# Editing a nanobody against a BlaI/MecI/CopY family regulator

The surface covered by this nanobody was a short helix, lined with alanines and a tyrosine, together with the loops on either side. One loop offered a glutamate and an asparagine, the other a glycine and a lysine. The target was a BlaI/MecI/CopY family transcriptional regulator from Oscillospiraceae.

Target sequence: MAAEIKRLGDAELEIMQAVWGAGEAVNSAYIQAALAGKRNWSSGALGTALNRLCEKGFLACEKRGWNNFYTPLVRQSDYRQREGRTLLEKLYGNSVTGLVASLVEGQAVSEQDLRELREMLEHWGGTP

Starting nanobody: EVQLVESGGGLVQAGGSLRLSCVASGIILSKRLIAWYRQPPGNERDWVATITRSNIRYADSVKGRFTVSRDNAKNTLYLQMNSLEPEDTATYYCWDGNNNIWGQGTLVTVSS

Predicted starting complex, target first:
């Protein structure tokens, strides 16, 4: 079932990040304010995008009085895992070390990031 | 009951500064999406800034002049307004996006 998670466009992903970050059911005004300054939605355009996300199975819409409230039907962790595996497969031949090396070589990883990664690997029983 | 109370508004000369406060009860501000809005006289309410657990964003018209901060021990949100211009004259509101609750507002008047 999770293997059929559809890919989101950039605008749709931004909406889902706002909803996932809320931790509770939220209405469109909440989502609009969460995205303000990054992507400024009109109320109508956001309403259309939210309906499409419901049709795609990403959101459930619940009426509370005269307002619609939205909750995620797809967990953020499941979406991240699916997209992360797709990225690894398509660009890195399923090589996690290849991905990390690429980021280090591109100076996308700070010294603090490396320390945190080492600590994380030690907790998971990572090999030296 | 969730309540938001703004204070700190007043009259200030152009180029001056003010700090607004939004004191919350019934919620924990650090766990919410809170926004500042302003309503200039005779105009619609405009978005000013949003603060979440992880992010702060500002309207272009106030970037570099306004700063949002939060004092979690006092459950208070601040809006530091510097380099004020007459166009900043408005009633300023804080808003709890999770509960859709508005404060009563505090009037800021910037004289030329």
């Amino acid at each position: 079932m999770a293997a059929e998670i559809k890919r989101l466009g950039d605008a749709e992903l931004e909406i889902m990040q706002a909803v996932w970050g809320a931790g509770e059911a939220v209405n469109s005004a909440y989502i609009q304010a969460a995205l303000a300054g990054k992507r400024n939605w009109s109320s109508g355009a956001l309403g259309t995008a939210l309906n499409r996300l419901c049709e795609k199975g990403f959101l459930a819409c619940e009426k509370r009085g005269w307002n619609n409230f939205y909750t995620p039907l797809v967990r953020q962790s499941d979406y991240r895992q699916r997209e992360g595996r797709t990225l690894l497969e398509k660009l890195y031949g399923n090589s996690v070390t290849g991905l990390v090396a690429s980021l280090v070589e591109g100076q996308a990883v700070s010294e603090q990031d490396l320390r945190e990664l080492r600590e994380m690997l030690e907790h998971w029983g990572g090999t030296p | 009951e969730v309540q938001l109370v703004e204070s700190g508004g007043g009259l200030v000369q152009a180029g001056g500064s003010l700090r607004l406060s939004c004191v919350a009860s019934g919620i924990i501000l650090s766990k919410r999406l809170i926004a500042w809005y302003r309503q200039p006289p005779g105009n619609e309410r405009d978005w000013v800034a949003t603060i979440t657990r992880s992010n702060i964003r500002y309207a272009d018209s106030v970037k570099g002049r306004f700063t949002v901060s939060r004092d979690n021990a006092k459950n208070t949100l601040y809006l530091q307004m510097n380099s004020l211009e007459p166009e900043d004259t408005a009633t300023y509101y804080c808003w709890d996006g999770n509960n859709n609750i508005w404060g009563q507002g505090t009037l800021v008047t910037v004289s030329s």

Numbering runs sequentially along each chain and follows no antibody scheme. The structures were computed, and every verdict on binding is a prediction from a modeled interface, with nothing measured. A script chose the edits, always on the nanobody, and each mutant was compared with the template, meaning the best design up to that point.

1. L33→G + R57→S. The binder's L33, in CDR1, had packed against the target's Y30, A33 and A34. R57, in CDR2, had hydrogen-bonded to the backbone of target A34 and rested on G37 and K38. Predicted binding deteriorated sharply, and the mutant had no reliable pose. Both replacements were much smaller and probably left the surface poorly covered, though either could have been responsible.

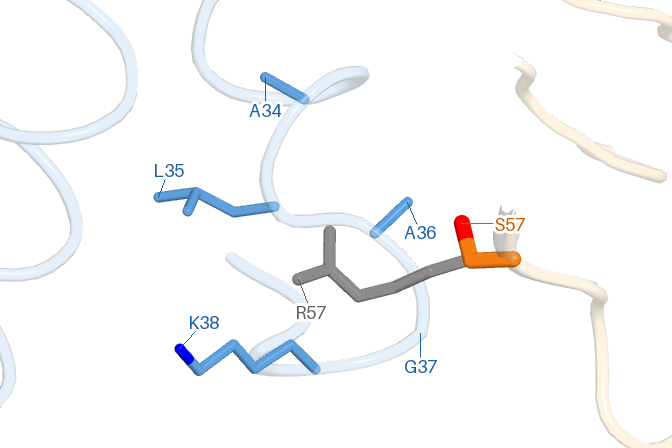
R57→S overlaid on the template's pose near target A34, G37 and K38, with the old side chain gray, the new one orange and target residues blue. Each close-up shows one of several predicted models, with close polar atoms joined by dashes; the discussion ignores those that don't recur across predictions.

2. G97→S. This CDR3 glycine had only grazed the target's Y30. With serine installed, the nanobody was predicted to be a far inferior binder, and its position on the target became uncertain. Glycine needs little room and allows backbone angles that other residues resist, so either crowding or loop strain could explain this.

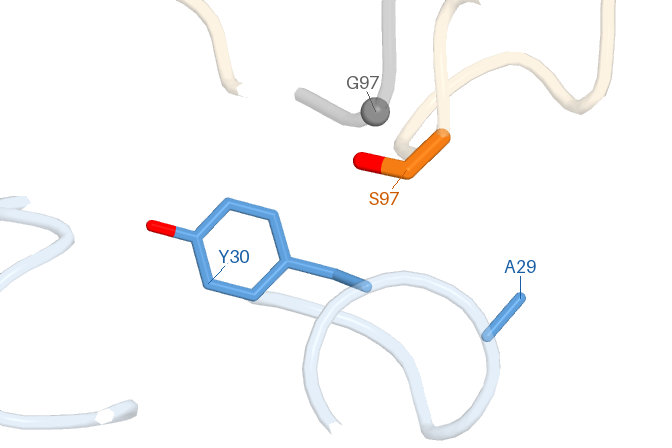
G97→S beside target A29 and Y30.

3. L33→M. The leucine had sat in the shallow patch formed by target Y30, A33 and A34. With methionine there, computed affinity decreased steeply, and no convincing complex emerged. Methionine is also hydrophobic, but it is longer, unbranched and more flexible, which suggested that the patch needed leucine's shape as well as its oiliness.

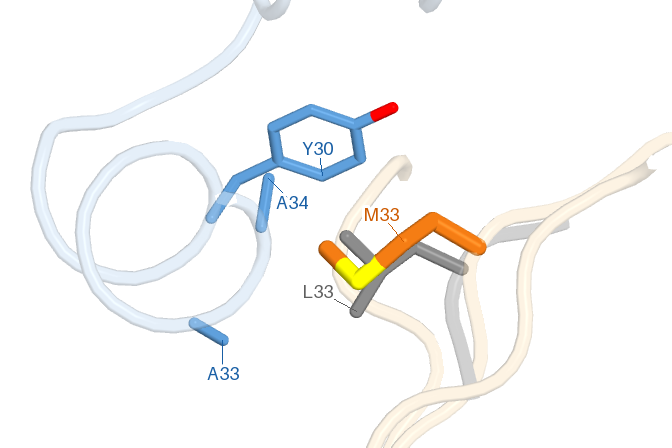
L33→M against target Y30, A33 and A34.

4. G97→T. Threonine replaced the glycine at the edge of the target's Y30. When this edit was applied, modeled binding went down a long way, and the nanobody could not be placed with confidence. Threonine branches right next to the backbone, so it would probably share any crowding or strain that serine caused.

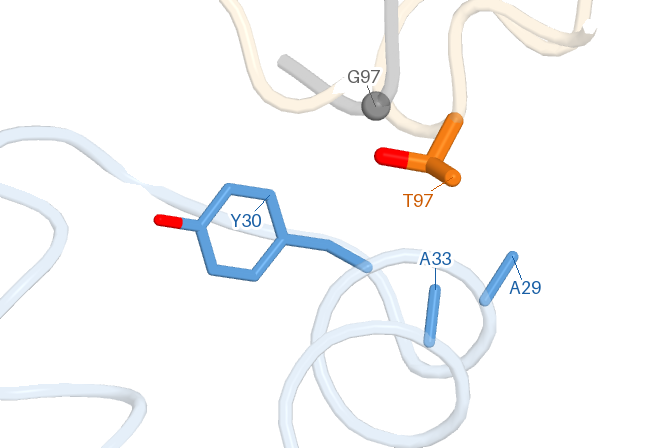
G97→T near target A29, Y30 and A33.

5. R57→Q + N98→Q. R57 had lain along target G37 and K38, close to the lysine's like charge, while N98 in CDR3 had hydrogen-bonded to target E24 and leaned on Y30. On this prediction, the pair made binding much weaker, leaving no dependable pose. Glutamine would have relieved the repulsion at 57, but it may have been too short there, or too long at 98 to keep the hydrogen bond.

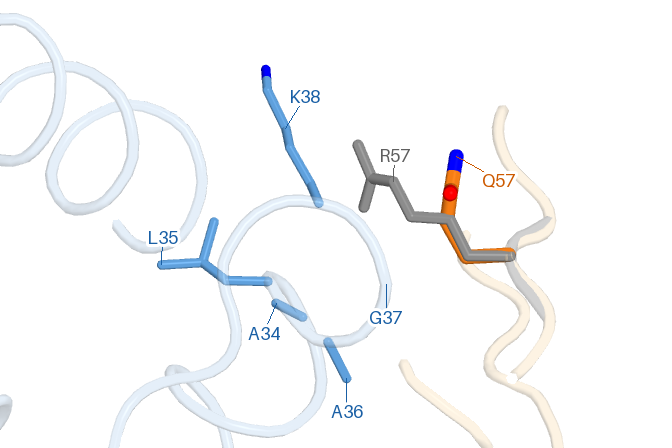
R57→Q overlaid on the template's pose near target A34, G37 and K38.

6. R57→Y + G97→N. The arginine had reached the target's A34 backbone and the following loop, and the glycine had skimmed Y30. Computed binding deteriorated severely, with no trustworthy arrangement of the two chains. Earlier side chains at 97 had been enough to do this, so the mutant said little about tyrosine at 57.

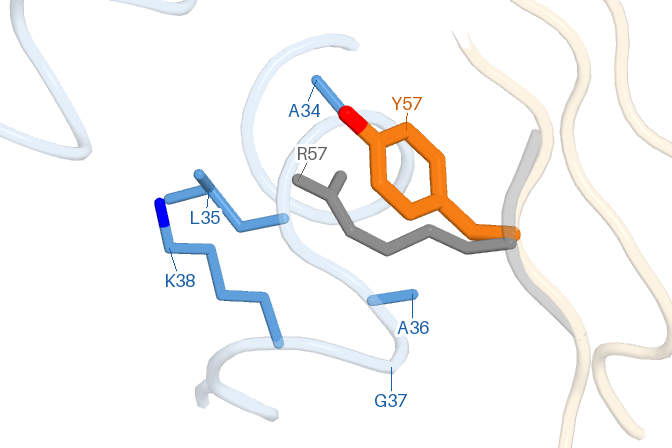
R57→Y overlaid on the template's pose near target A34, G37 and K38.

7. L33→Y. The leucine had covered target A33 and A34, alongside Y30. With tyrosine installed, the nanobody came out as a far inferior binder in the prediction and lacked a credible pose. A rigid ring with a polar tip was probably too bulky for this spot. Together with methionine, it pointed to a narrow shape requirement.

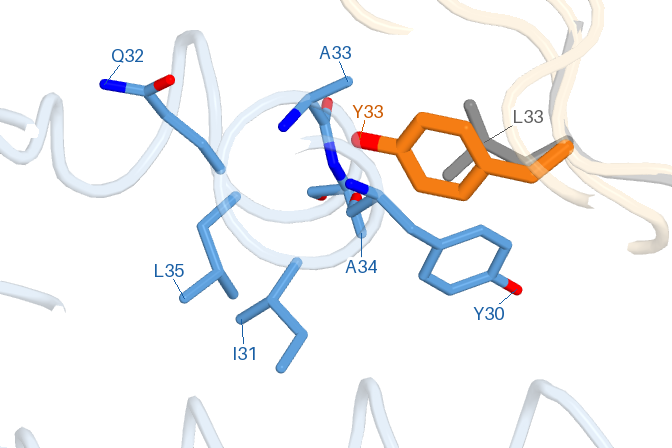
L33→Y overlaid on the template's pose near target Y30, A33 and A34.

8. W95→Y + G97→F. In CDR3, W95 had packed on the target's A29 and A33, and G97 had brushed Y30. Expected affinity decreased drastically, and the model settled on no clear binding mode. Alanines leave room for a broad ring to lie close to a helix, so shrinking the tryptophan may have cost packing. However, phenylalanine at 97 could have explained the whole loss.

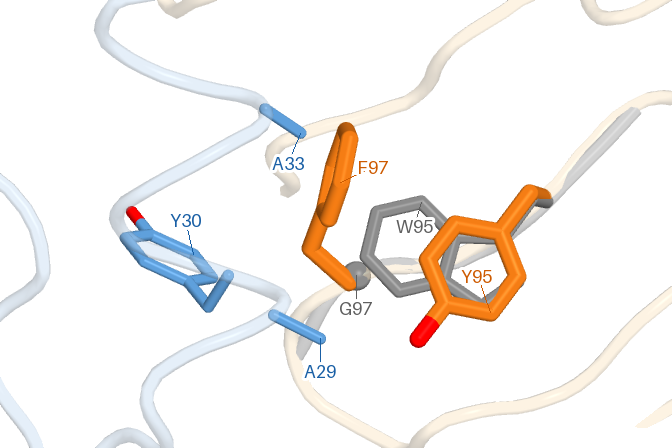
W95→Y + G97→F overlaid on the template's pose near target A29, Y30 and A33.

9. T52→Q + R53→G. In CDR2, T52 had made no lasting contact, while R53 had hydrogen-bonded to the backbone of target G21. With these edits applied, predicted binding went up, and the mutant became the template. Q52 formed a hydrogen bond to the target's Y30, and G53 had no steady partner. Glutamine's longer reach plausibly paid for the lost bond, although glycine may also have eased the loop, and neither edit was tried alone.

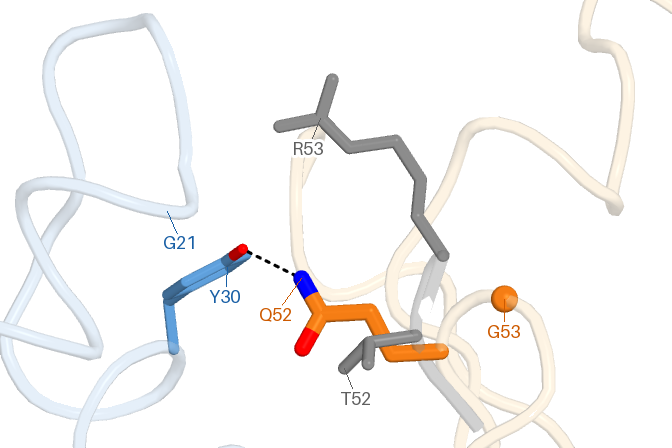
T52→Q + R53→G with target G21 and Y30.

10. W95→F + N100→R. W95 had rested on target A29 and A33, and N100, also in CDR3, had just reached target N27. On this prediction, the edits made binding far weaker, and the pose was unreliable. A smaller ring may have covered the alanines less well, or a long, positive arginine may have fitted badly near N27.

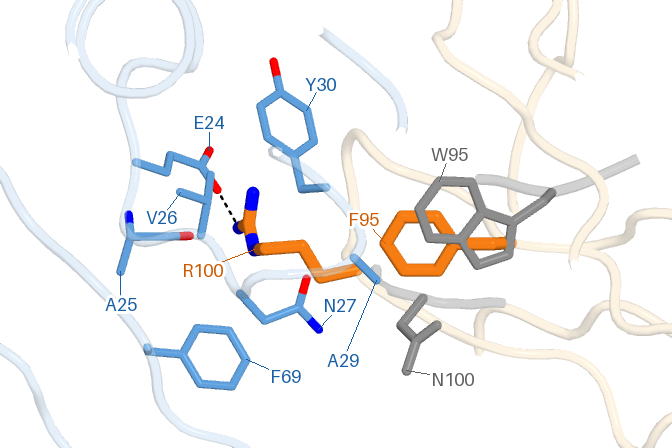
W95→F + N100→R near target E24, N27, A29 and Y30.

11. R32→T. This CDR1 arginine had formed a salt bridge with the target's E24. Modeled binding deteriorated after the edit, and T32 made no consistent contact. Losing the charge pair may have contributed, but so might the effect of a short, branched residue on the loop next to the binder's L33.

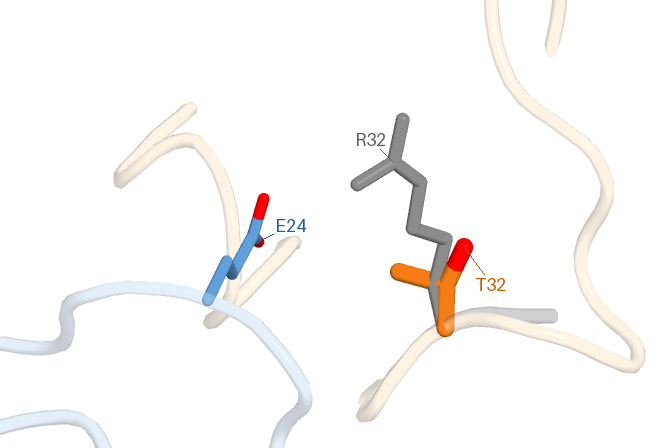
R32→T with target E24.

12. R57→Q + N100→K. In this template, R57 had packed on target G37 and K38, and N100 had lightly touched N27. With both edits installed, the nanobody was expected to be a far inferior binder, and no firm pose was found. Both glutamine at 57 and a positive residue at 100 had appeared in earlier losing pairs, so either remained suspect.

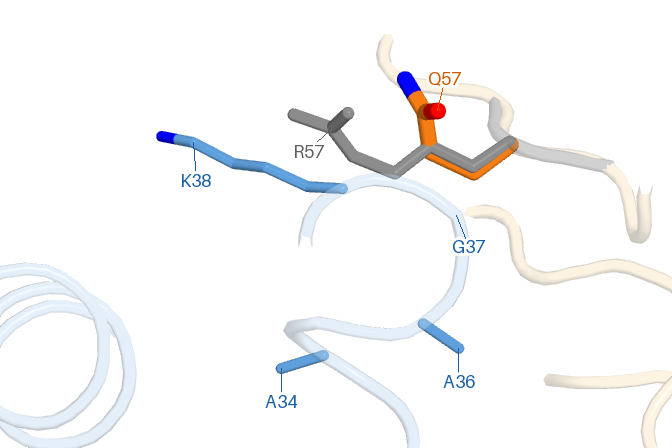
R57→Q overlaid on the template's pose near target A34, A36, G37 and K38.

13. N100→D. The asparagine had sat at the rim of the interface, in faint contact with target N27. With aspartate there, predicted affinity increased, and the edit joined Q52 and G53 in the template. D100 still only grazed N27, so the contacts did not explain the gain. A carboxylate of nearly the same size may have been a better partner for the target's amide.

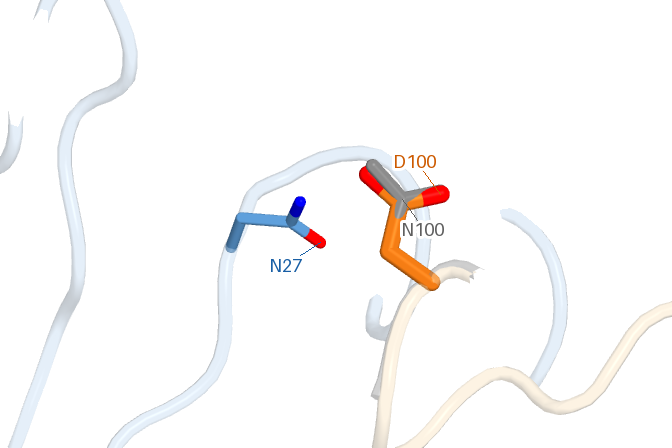
N100→D beside target N27.

14. Y58→F + G97→D. Y58, in CDR2, had no regular contact with the target, and G97 had lain at the fringe of Y30. When these edits were applied, computed binding went down heavily, and the placement became doubtful. Removing a hydroxyl at 58 was the milder change, and the earlier mutants made aspartate at 97 the likelier cause.

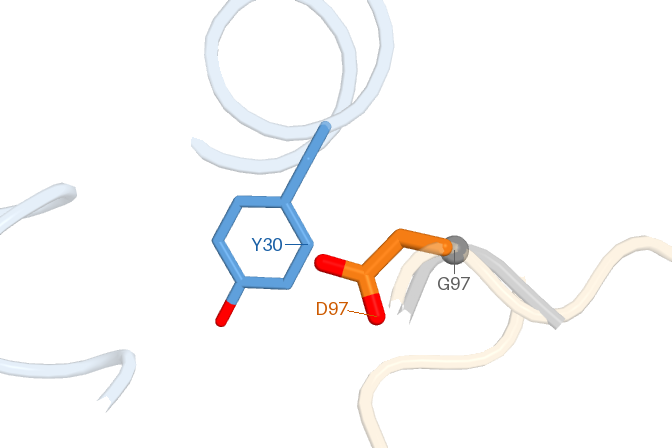
G97→D overlaid on the template's pose near target Y30.

15. G97→D + N98→S. The glycine had skirted target Y30, while N98 had packed against that ring and hydrogen-bonded to E24. On this prediction, the pair made binding much weaker, again without a believable complex. Serine may have fallen short of E24, but the loss of glycine was probably sufficient.

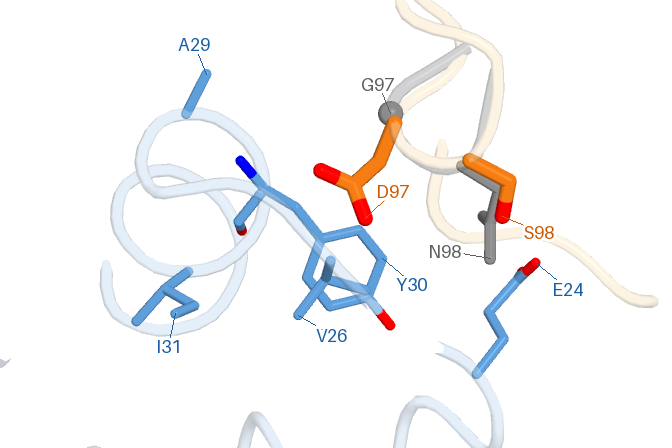
G97→D + N98→S overlaid on the template's pose near target E24, A29 and Y30.

16. R32→H + N55→T. R32 had paired with the target's E24, and N55, in CDR2, had no stable partner on the target. Predicted binding improved, and both edits entered the template. Neither H32 nor T55 made steady contact, so the reason was unclear and the credit could not be divided. The salt bridge was evidently dispensable here, which made its loss an incomplete explanation for R32→T.

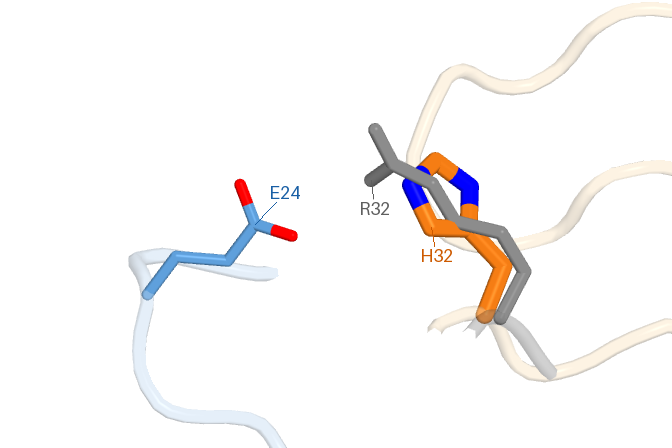
R32→H with target E24.

17. T50→V + N98→I. T50, in CDR2, had hydrogen-bonded to the backbone of target A33, and N98 to target E24. With these edits installed, the nanobody was modeled as an inferior binder. V50 only brushed A33 and A36, while I98 packed on E24 and Y30 without the hydrogen bond. The binder's R57 gained a bond to the backbone of target A36, but that apparently did not make up for leaving polar target groups facing hydrocarbon.

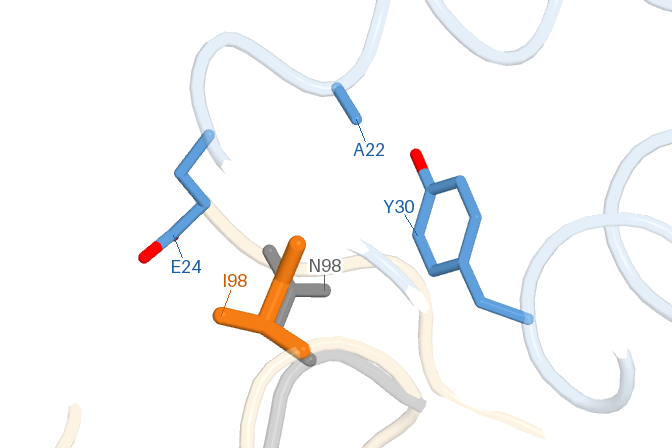
N98→I near target A22, E24 and Y30.

The best design was mutant 16, which carried R32→H + T52→Q + R53→G + N55→T + N100→D. It was predicted to bind far better than the starting nanobody, with moderate confidence in the interface. In its model, D100 hydrogen-bonded to target N27, and W95 packed on Y30 as well as A29 and A33.

Final nanobody: EVQLVESGGGLVQAGGSLRLSCVASGIILSKHLIAWYRQPPGNERDWVATIQGSTIRYADSVKGRFTVSRDNAKNTLYLQMNSLEPEDTATYYCWDGNNDIWGQGTLVTVSS

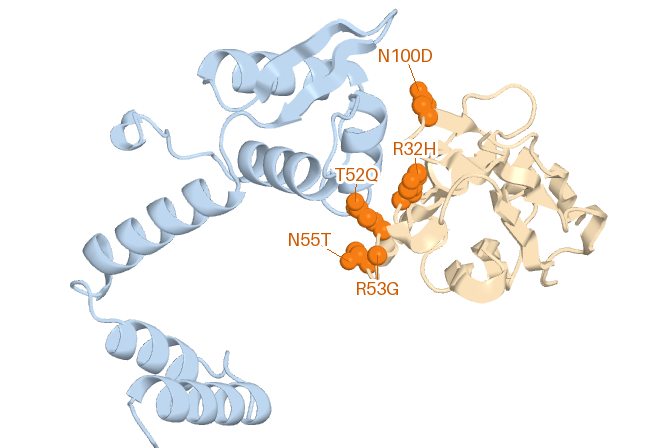
The whole final complex, with the target pale blue, the binder pale orange and side chains that differ from the start as orange spheres.

The predictions favored a close hydrophobic fit over the target's A29, Y30, A33 and A34, supplied by leucine at binder position 33 and tryptophan at 95, with glycine at 97. The evidence was firmest for L33 and G97, where even single substitutions brought large predicted losses. On the adjoining target loop, the framework residue W47, which was never edited, covered A36 and G37, while R57 lay over G37 and K38 and bonded to the A34 backbone.

Around that core, the predictions favored hydrogen-bonding side chains: T50 for the backbone of target A33, Q52 for Y30, N98 for E24 and D100 for N27. Arginine was not essential at binder position 32 or 53, though threonine at 32 fared worse. The clearest things to avoid were any side chain at 97 and a differently shaped one at 33. Smaller rings at 95, replacements for R57, positive residues at 100 and hydrophobic ones at 50 and 98 also looked unfavorable, but those were only ever tried alongside another edit.